# Side-chain swaps in a nanobody against a winged helix-turn-helix protein

The target is a winged helix-turn-helix domain-containing protein from an unclassified Actinocorallia.

Target sequence: MSSPERINRTSRVPPYLQLADVLRERIDALMDGELLPSISRLMAEFNVGRGVVRNALAELERDGLVVVEAGVGAFRRPRPPQAAIPAAPGDTVSTRPPTATERRYYDLPPSVSMLVLRRAGQKEDEAYPGDRTVIRITDSPG

Starting nanobody, numbered sequentially along the chain: QVQLQESGGGLVQPGGSLRLSCAASGTGANVDAMGWYRQAPGKERELVASIFSGDSKYYAESVEGRFTISRDNVKNTLYLQMNSLKPEDTAMYYCRDLVRKSWGQGTQVTVSS

Here is the predicted structure of the unmutated complex.
């Protein structure tokens, strides 16, 4: 029997990464705190082993999309409030790992990086948490 | 860092009631995804109840219908109303922030005649 979201075992991409990608789309549609299907149901739905499901969930947890909790299951991590930071043509944006202070201050998931904004003509960098920051490009400098 | 402080435990007779509280404080504290756990002597901690955004709630089978989880988002406080208490409910009860994976210090509940 075929499924539209079946894991492609001939792909060079490991099954657990393929599963993580499929689950991202479902997770985007979940409300904060909503549970994902159980590991057993995911194993059955995608015809994959327990290790594949656990590894997929671990990837999603590292990315800050879900939390896996014994006795609860996997649930959609509550989204932090989003902030928009204006930028203009000529500004640059890069990323870097957070410092220990930044990680604790923002309570960052392990895979989340800082966005570093360097405004044209300025020497100081601005750093923003990457999981809750939108850089909005405008044509009108303030 | 978030700190969790439980209160409201005590000694109660079978059939009695207790209300536990857990105050969350510190930078970024909230009660958006929280759980109550308990640990009886010689046993592992187990989930008792959890509450998520939108007030979705989960209860362990052993407490469903007897315990009620709730919260006050203004006070950043989590509650557990425990009714019809039984001796097997005797345990140290812990508050947990499910996102930050942090624990409170616990409050003892003892149910005995």
């Amino acid at each position: 029997m075929s499924s539209p979201e079946r894991i492609n075992r001939t792909s060079r991409v490991p099954p657990y990464l393929q599963l993580a990608d499929v689950l991202r789309e479902r997770i985007d549609a979940l409300m904060d705190g909503e549970l994902l299907p159980s590991i057993s149901r995911l194993m059955a739905e995608f015809n994959v082993g327990r290790g594949v499901v656990r590894n997929a969930l671990a990837e999603l947890e590292r990315d800050g999309l879900v939390v896996v909790e014994a006795g609860v299951g996997a649930f959609r991590r509550p989204r932090p409030p989003q902030a928009a930071i204006p930028a203009a043509p000529g500004d640059t944006v890069s990323t870097r790992p957070p410092t220990a202070t930044e990680r604790r201050y923002y309570d960052l998931p392990p895979s989340v990086s800082m966005l570093v904004l360097r405004r044209a003509g300025q020497k100081e960098d601005e750093a923003y948490p990457g999981d809750r920051t939108v850089i909005r490009i405008t044509d009108s400098p303030g | 860092q978030v700190q969790l402080q439980e209160s409201g435990g005590g000694l109660v007779q079978p059939g009695g009631s207790l209300r536990l509280s857990c105050a969350a404080s510190g930078t970024g504290a909230n009660v958006d995804a929280m759980g109550w756990y308990r640990q009886a002597p010689g046993k592992e901690r187990e989930l008792v109840a959890s509450i998520f955004s939108g007030d979705s709630k989960y209860y362990a089978e052993s407490v469903e219908g007897r315990f009620t989880i709730s919260r006050d988002n203004v006070k950043n406080t989590l509650y557990l109303q425990m009714n019809s208490l039984k001796p097997e409910d005797t345990a140290m009860y812990y508050c947990r922030d499910l996102v930050r994976k942090s624990w409170g210090q616990g409050t003892q509940v003892t149910v005995s005649s």

All structures here are computer models, and every binding outcome is predicted from them rather than measured.

Trial 1. Swapping Phe52 to Ser in CDR2 and Arg96 to Tyr in CDR3 gives a far worse predicted binder. In the starting design, Phe52 rests against the target's Gly33, Val72 and Phe75, and Arg96 forms a salt bridge with its Glu69. The variant has no reliable docking position. Losing either the ring or the charge could explain this.

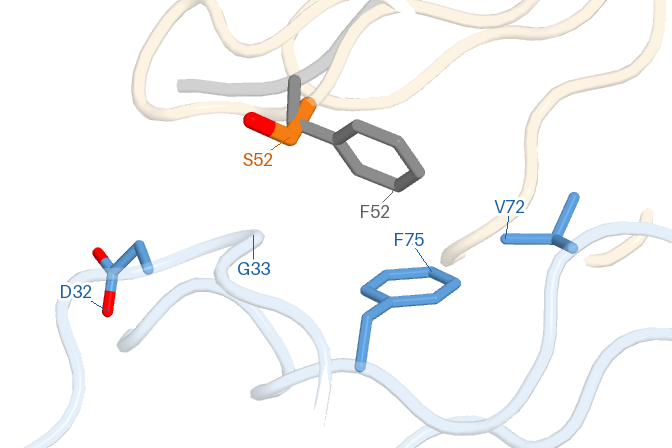
Phe52 to Ser, overlaid on the earlier pose near the target's Asp32, Gly33, Val72 and Phe75, with the old side chain gray, the new one orange and target residues blue. These views use one predicted model apiece and draw its polar contacts as dashes; the discussion ignores those that don't recur across predictions.

Trial 2. Modeling suggests that, upon swapping Ala33 to Ser in CDR1, the binder loses affinity relative to the starting design. The alanine methyl lies against the target's Phe75, whereas the serine variant cannot be placed with confidence. A hydroxyl is probably a poor match for this nonpolar contact.

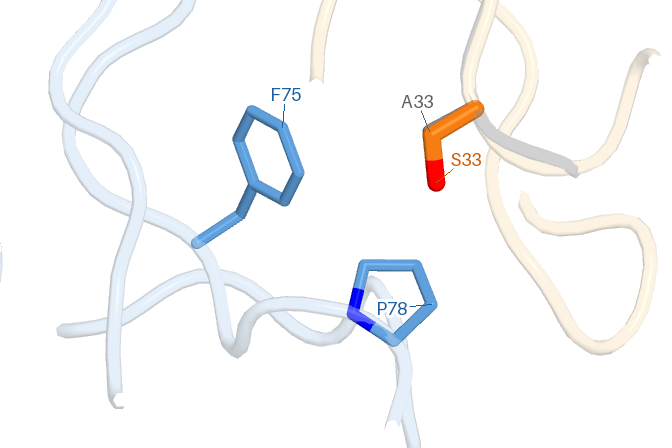
Ala33 to Ser, overlaid on the earlier pose near the target's Phe75 and Pro78.

Trial 3. Swapping Asn30 to Ser and Asp32 to Tyr, both in CDR1, is likely beneficial for binding. Position 30 makes no lasting contact either way. The binder's Asp32 only grazes the target's Pro78, while tyrosine packs against both Pro78 and the target's own Asp32. It may help by adding surface and removing a negative charge near an acidic residue, though neither swap is tested alone.

Elsewhere, the binder's Ser53 trades packing on the target's Asp32 for hydrogen bonds to the backbone of Asp32 and Gly33. Its Phe52 shifts from the target's Gly33 to Leu35, and its Thr27 leaves the target's Tyr105. Both swaps are carried forward.

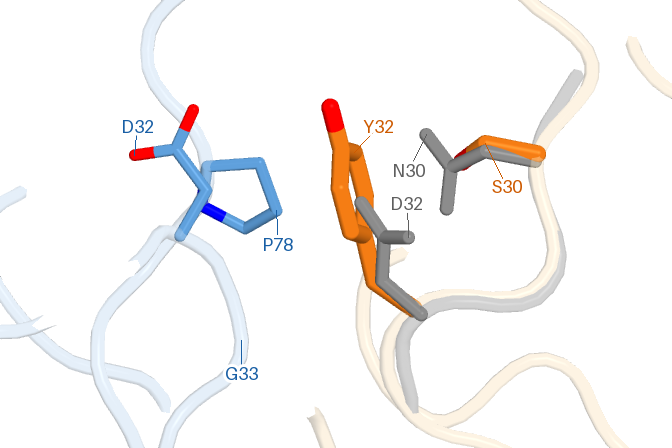
Asp32 to Tyr and Asn30 to Ser, with the old binder overlaid on the new pose near the target's Asp32, Gly33 and Pro78.

Trial 4. The predicted effect of Phe52 to Tyr with Leu98 to Glu, relative to the best design so far, is to reduce binding sharply. Phe52 had covered the target's Leu35, Val72 and Phe75, and Leu98, in CDR3, its Glu69 and Phe75. No convincing complex emerges. Both swaps bring polar groups to a largely hydrophobic patch, and the glutamate may also repel the target's Glu69.

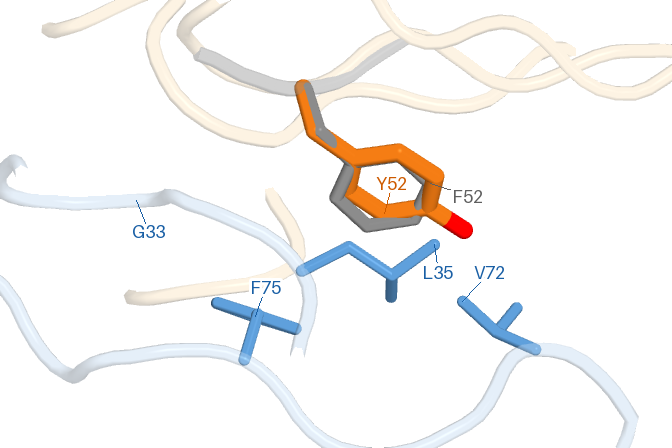
Phe52 to Tyr, overlaid on the earlier pose near the target's Gly33, Leu35, Val72 and Phe75.

Trial 5. The Lys101 to Gly swap in CDR3 is predicted to be strongly affinity-lowering. Lysine forms a salt bridge with the target's Glu61 and a hydrogen bond to the backbone of its Val68. Glycine keeps no stable contact, which suggests that the long, charged side chain is an anchor.

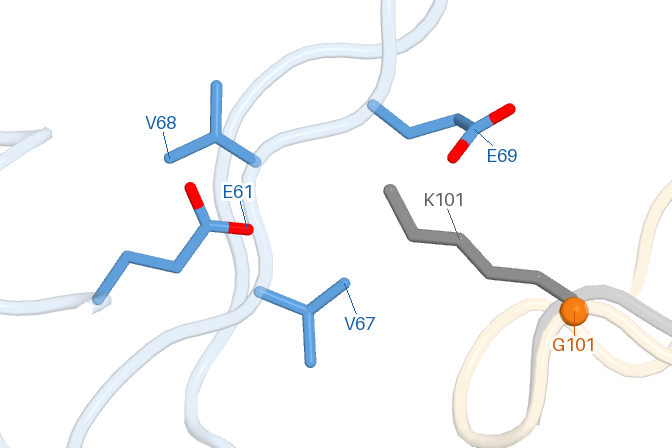
Lys101 to Gly near the target's Glu61, Val67, Val68 and Glu69.

Trial 6. Swapping Val31 to Leu in CDR1 gives a better predicted binder. Neither side chain touches the target consistently, but the binder's Tyr32 now reaches the target's Gly33, and its Leu98 reaches the target's Val72. The effect appears indirect, perhaps arising from how the loop settles. Leu31 is kept.

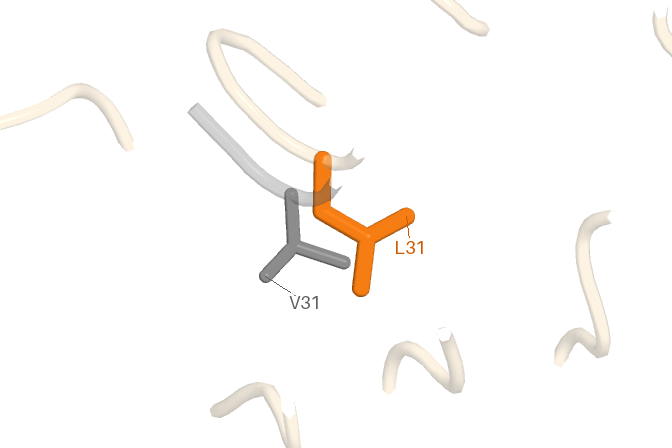
Val31 to Leu, with no target residue close enough to be drawn.

Trial 7. Modeling suggests that, with Tyr32 to Trp and Arg96 to Tyr, the binder loses much of its affinity. Tyr32 had fitted against the target's Asp32, Gly33 and Pro78, and Arg96 had paired with its Glu69. The variant's placement is uncertain. Tryptophan may be too bulky, but the salt bridge is also removed, as in trial 1, so the cause is unresolved.

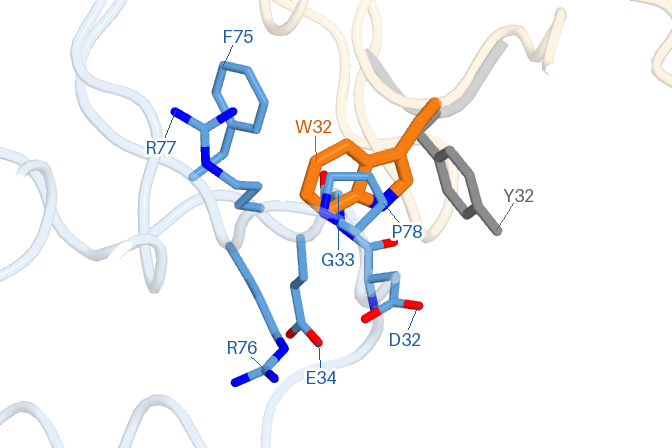
Tyr32 to Trp, overlaid on the earlier pose near the target's Asp32 to Glu34 and Phe75 to Pro78.

Trial 8. Lys101 to Met is likely very detrimental to binding. In the best design so far, the lysine bridges to the target's Glu61 and Glu69 and bonds to its Val68 backbone. Methionine has similar reach but no charged amine, and the variant finds no dependable pose. Together with trial 5, this implies that length alone is insufficient.

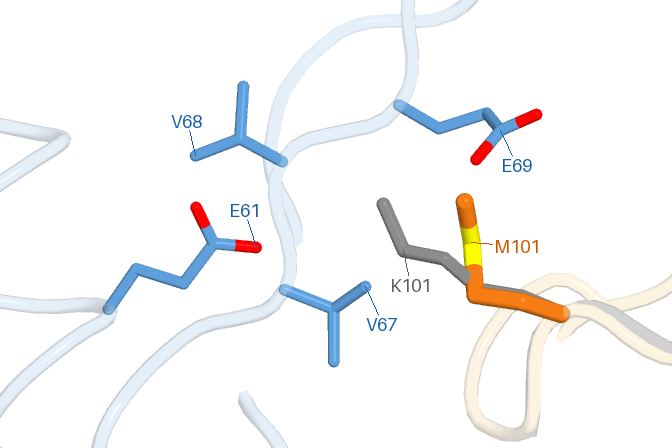
Lys101 to Met, overlaid on the earlier pose near the target's Glu61, Val67, Val68 and Glu69.

Trial 9. The expected effect of Leu98 to Ile with Arg100 to Lys, both in CDR3, is to weaken binding greatly. Leu98 had lain against the target's Glu69, Val72 and Phe75, while Arg100 had no persistent partner. The model cannot settle on a binding mode. Isoleucine branches closer to the backbone and may fit poorly, although an effect of Lys100 cannot be excluded.

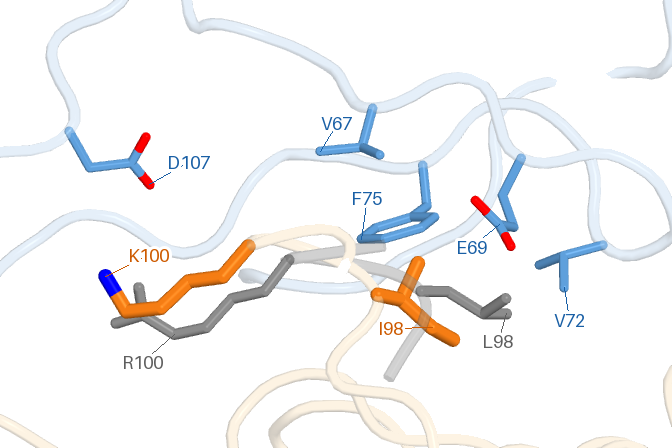
Leu98 to Ile and Arg100 to Lys, shown with the target's Val67, Glu69, Val72, Phe75 and Asp107.

Trial 10. The variant combining Tyr32 to Gly with Gly54 to Tyr is modeled as strongly affinity-lowering. It removes the ring that meets the target's Asp32, Gly33 and Pro78, and adds bulk in CDR2 where glycine only brushed the target's Met31. No trustworthy pose results. Lost packing, crowding or altered loop shape could each contribute.

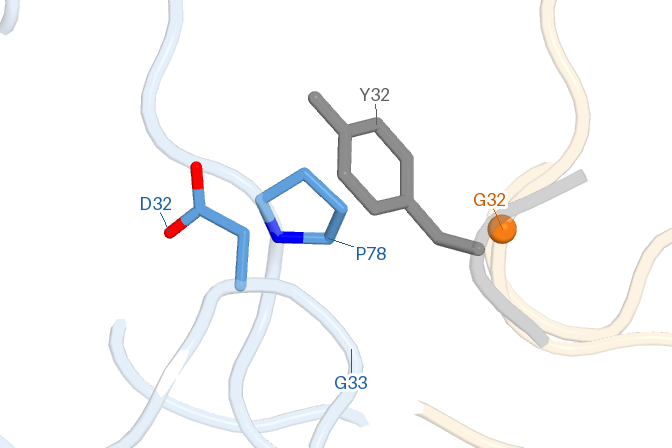
Tyr32 to Gly, overlaid on the earlier pose near the target's Asp32, Gly33 and Pro78.

Trial 11. Swapping Leu98 to Met gives essentially no change in predicted binding. Methionine meets the same target residues, Glu69, Val72 and Phe75, so a flexible nonpolar chain of similar size seems an adequate substitute. The best design so far keeps leucine.

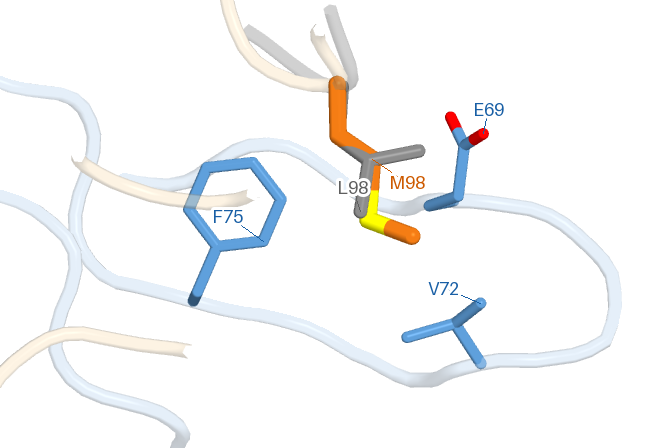
Leu98 to Met near the target's Glu69, Val72 and Phe75.

Trial 12. Modeling suggests that, with Tyr58 to Asn in CDR2 and Leu98 to Phe, the binder gains affinity. Tyr58 had packed against the target's Leu35, which asparagine scarcely reaches. Phe98 retains the contacts with the target's Glu69, Val72 and Phe75, and its flat ring may cover them more fully. The gain cannot be assigned to either swap alone, and both are carried forward.

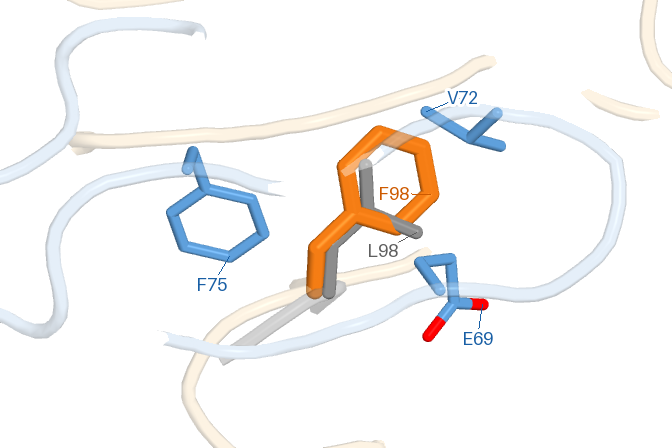
Leu98 to Phe near the target's Glu69, Val72 and Phe75.

Trial 13. Phe98 to Trp is likely highly detrimental to binding, relative to the best design so far. Tryptophan touches the same three target residues, so the contacts do not explain the loss. Its larger ring system may exceed the space available.

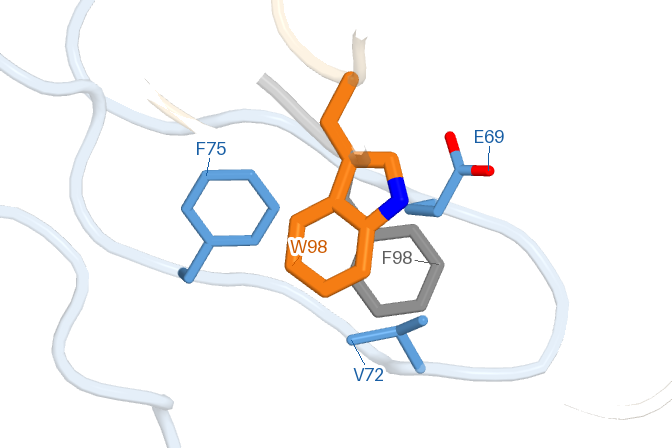
Phe98 to Trp near the target's Glu69, Val72 and Phe75.

Trial 14. The predicted effect of Tyr32 to Phe with Ala33 to Leu is to reduce binding. Phe32 keeps the target's Asp32 and Pro78 but loses Gly33, while Leu33 extends beyond the target's Phe75 to Gly33 and Pro78. The binder's Tyr37 and Lys101 gain polar contacts with the target's Glu69 and Glu61, respectively.

In CDR2, Phe52 loses the target's Leu35, and Ser53 loses its Met31 and trades a hydrogen bond to the Asp32 backbone for one to Gly33. Leucine may be displacing its neighbors, though the missing tyrosine hydroxyl could also matter.

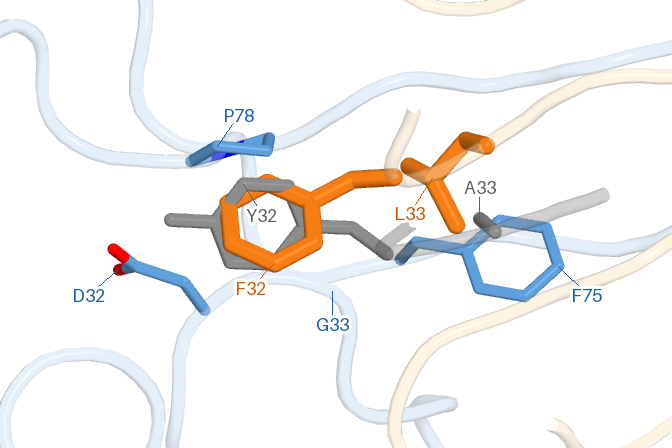
Tyr32 to Phe and Ala33 to Leu near the target's Asp32, Gly33, Phe75 and Pro78.

Trial 15. The Ser53 to Thr swap is predicted to be affinity-preserving. Serine packs against the target's Met31, Gly33 and Glu34, and threonine exchanges Glu34 for Asp32. Both hydrogen bonds to the target's Asp32 and Gly33 backbone survive, so the extra methyl seems tolerated. The swap is not adopted.

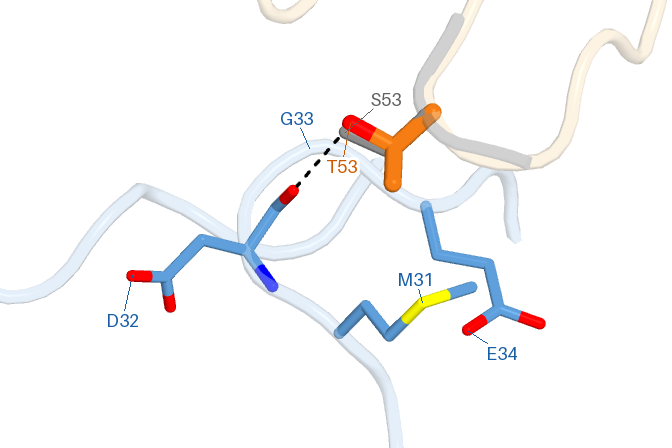
Ser53 to Thr near the target's Met31, Asp32, Gly33 and Glu34.

Trial 16. Swapping Ser53 to Gly gives about the same predicted binding. The serine's packing and its hydrogen bond to the target's Asp32 disappear, as does the contact between the binder's Tyr32 and the target's Gly33. The backbone-to-backbone bond from position 53 to Gly33 remains, suggesting that this side chain contributes little. Serine stays.

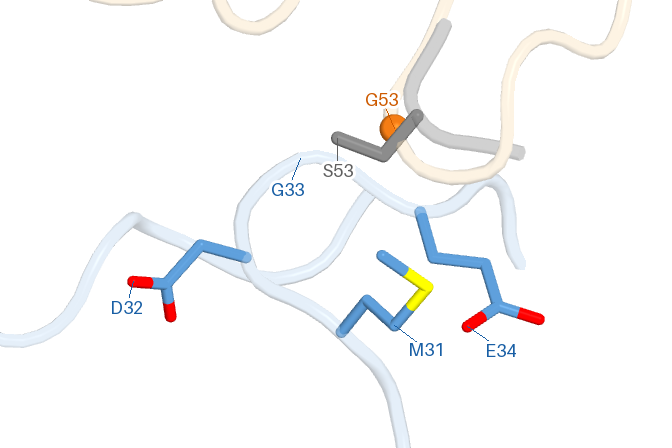
Ser53 to Gly near the target's Met31, Asp32, Gly33 and Glu34.

The best design overall comes from trial 12 and carries Asn30 to Ser, Val31 to Leu, Asp32 to Tyr, Tyr58 to Asn and Leu98 to Phe. Its interface is modeled with confidence, and it is predicted to bind far better than the starting design.

Final sequence: QVQLQESGGGLVQPGGSLRLSCAASGTGASLYAMGWYRQAPGKERELVASIFSGDSKNYAESVEGRFTISRDNVKNTLYLQMNSLKPEDTAMYYCRDFVRKSWGQGTQVTVSS

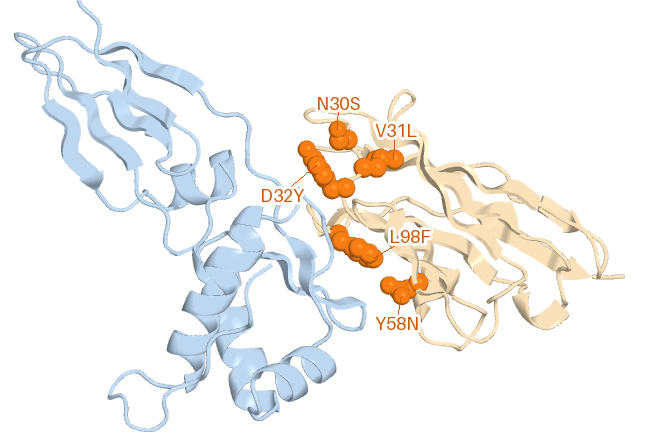
The final complex, with the target pale blue, the binder pale orange and the side chains that differ from the start as orange spheres.

The predictions favor a binder that covers the target's strand residues Val72 and Phe75 with closely fitting nonpolar side chains. The binder's Phe52 and Phe98 touch both, supported by Ala33, Leu47 and Val99. At position 98, leucine and methionine perform alike, phenylalanine appears in the best design, and tryptophan is strongly disfavored. Position 33 does best as alanine, and even a small polar serine is unfavorable there.

Around this patch, the predictions favor positive charge facing the target's Glu69. The clearest case is the binder's Lys101, which also bonds to the target's Val68 backbone and should not give way to glycine or methionine. Arg96 is probably worth keeping too, although it is never changed alone. Against the target's loops, the preferred design places Tyr32 on Asp32, Gly33 and Pro78, with leucine next to it at position 31. Position 53 accepts serine, threonine or glycine, each preserving the backbone bond to the target's Gly33.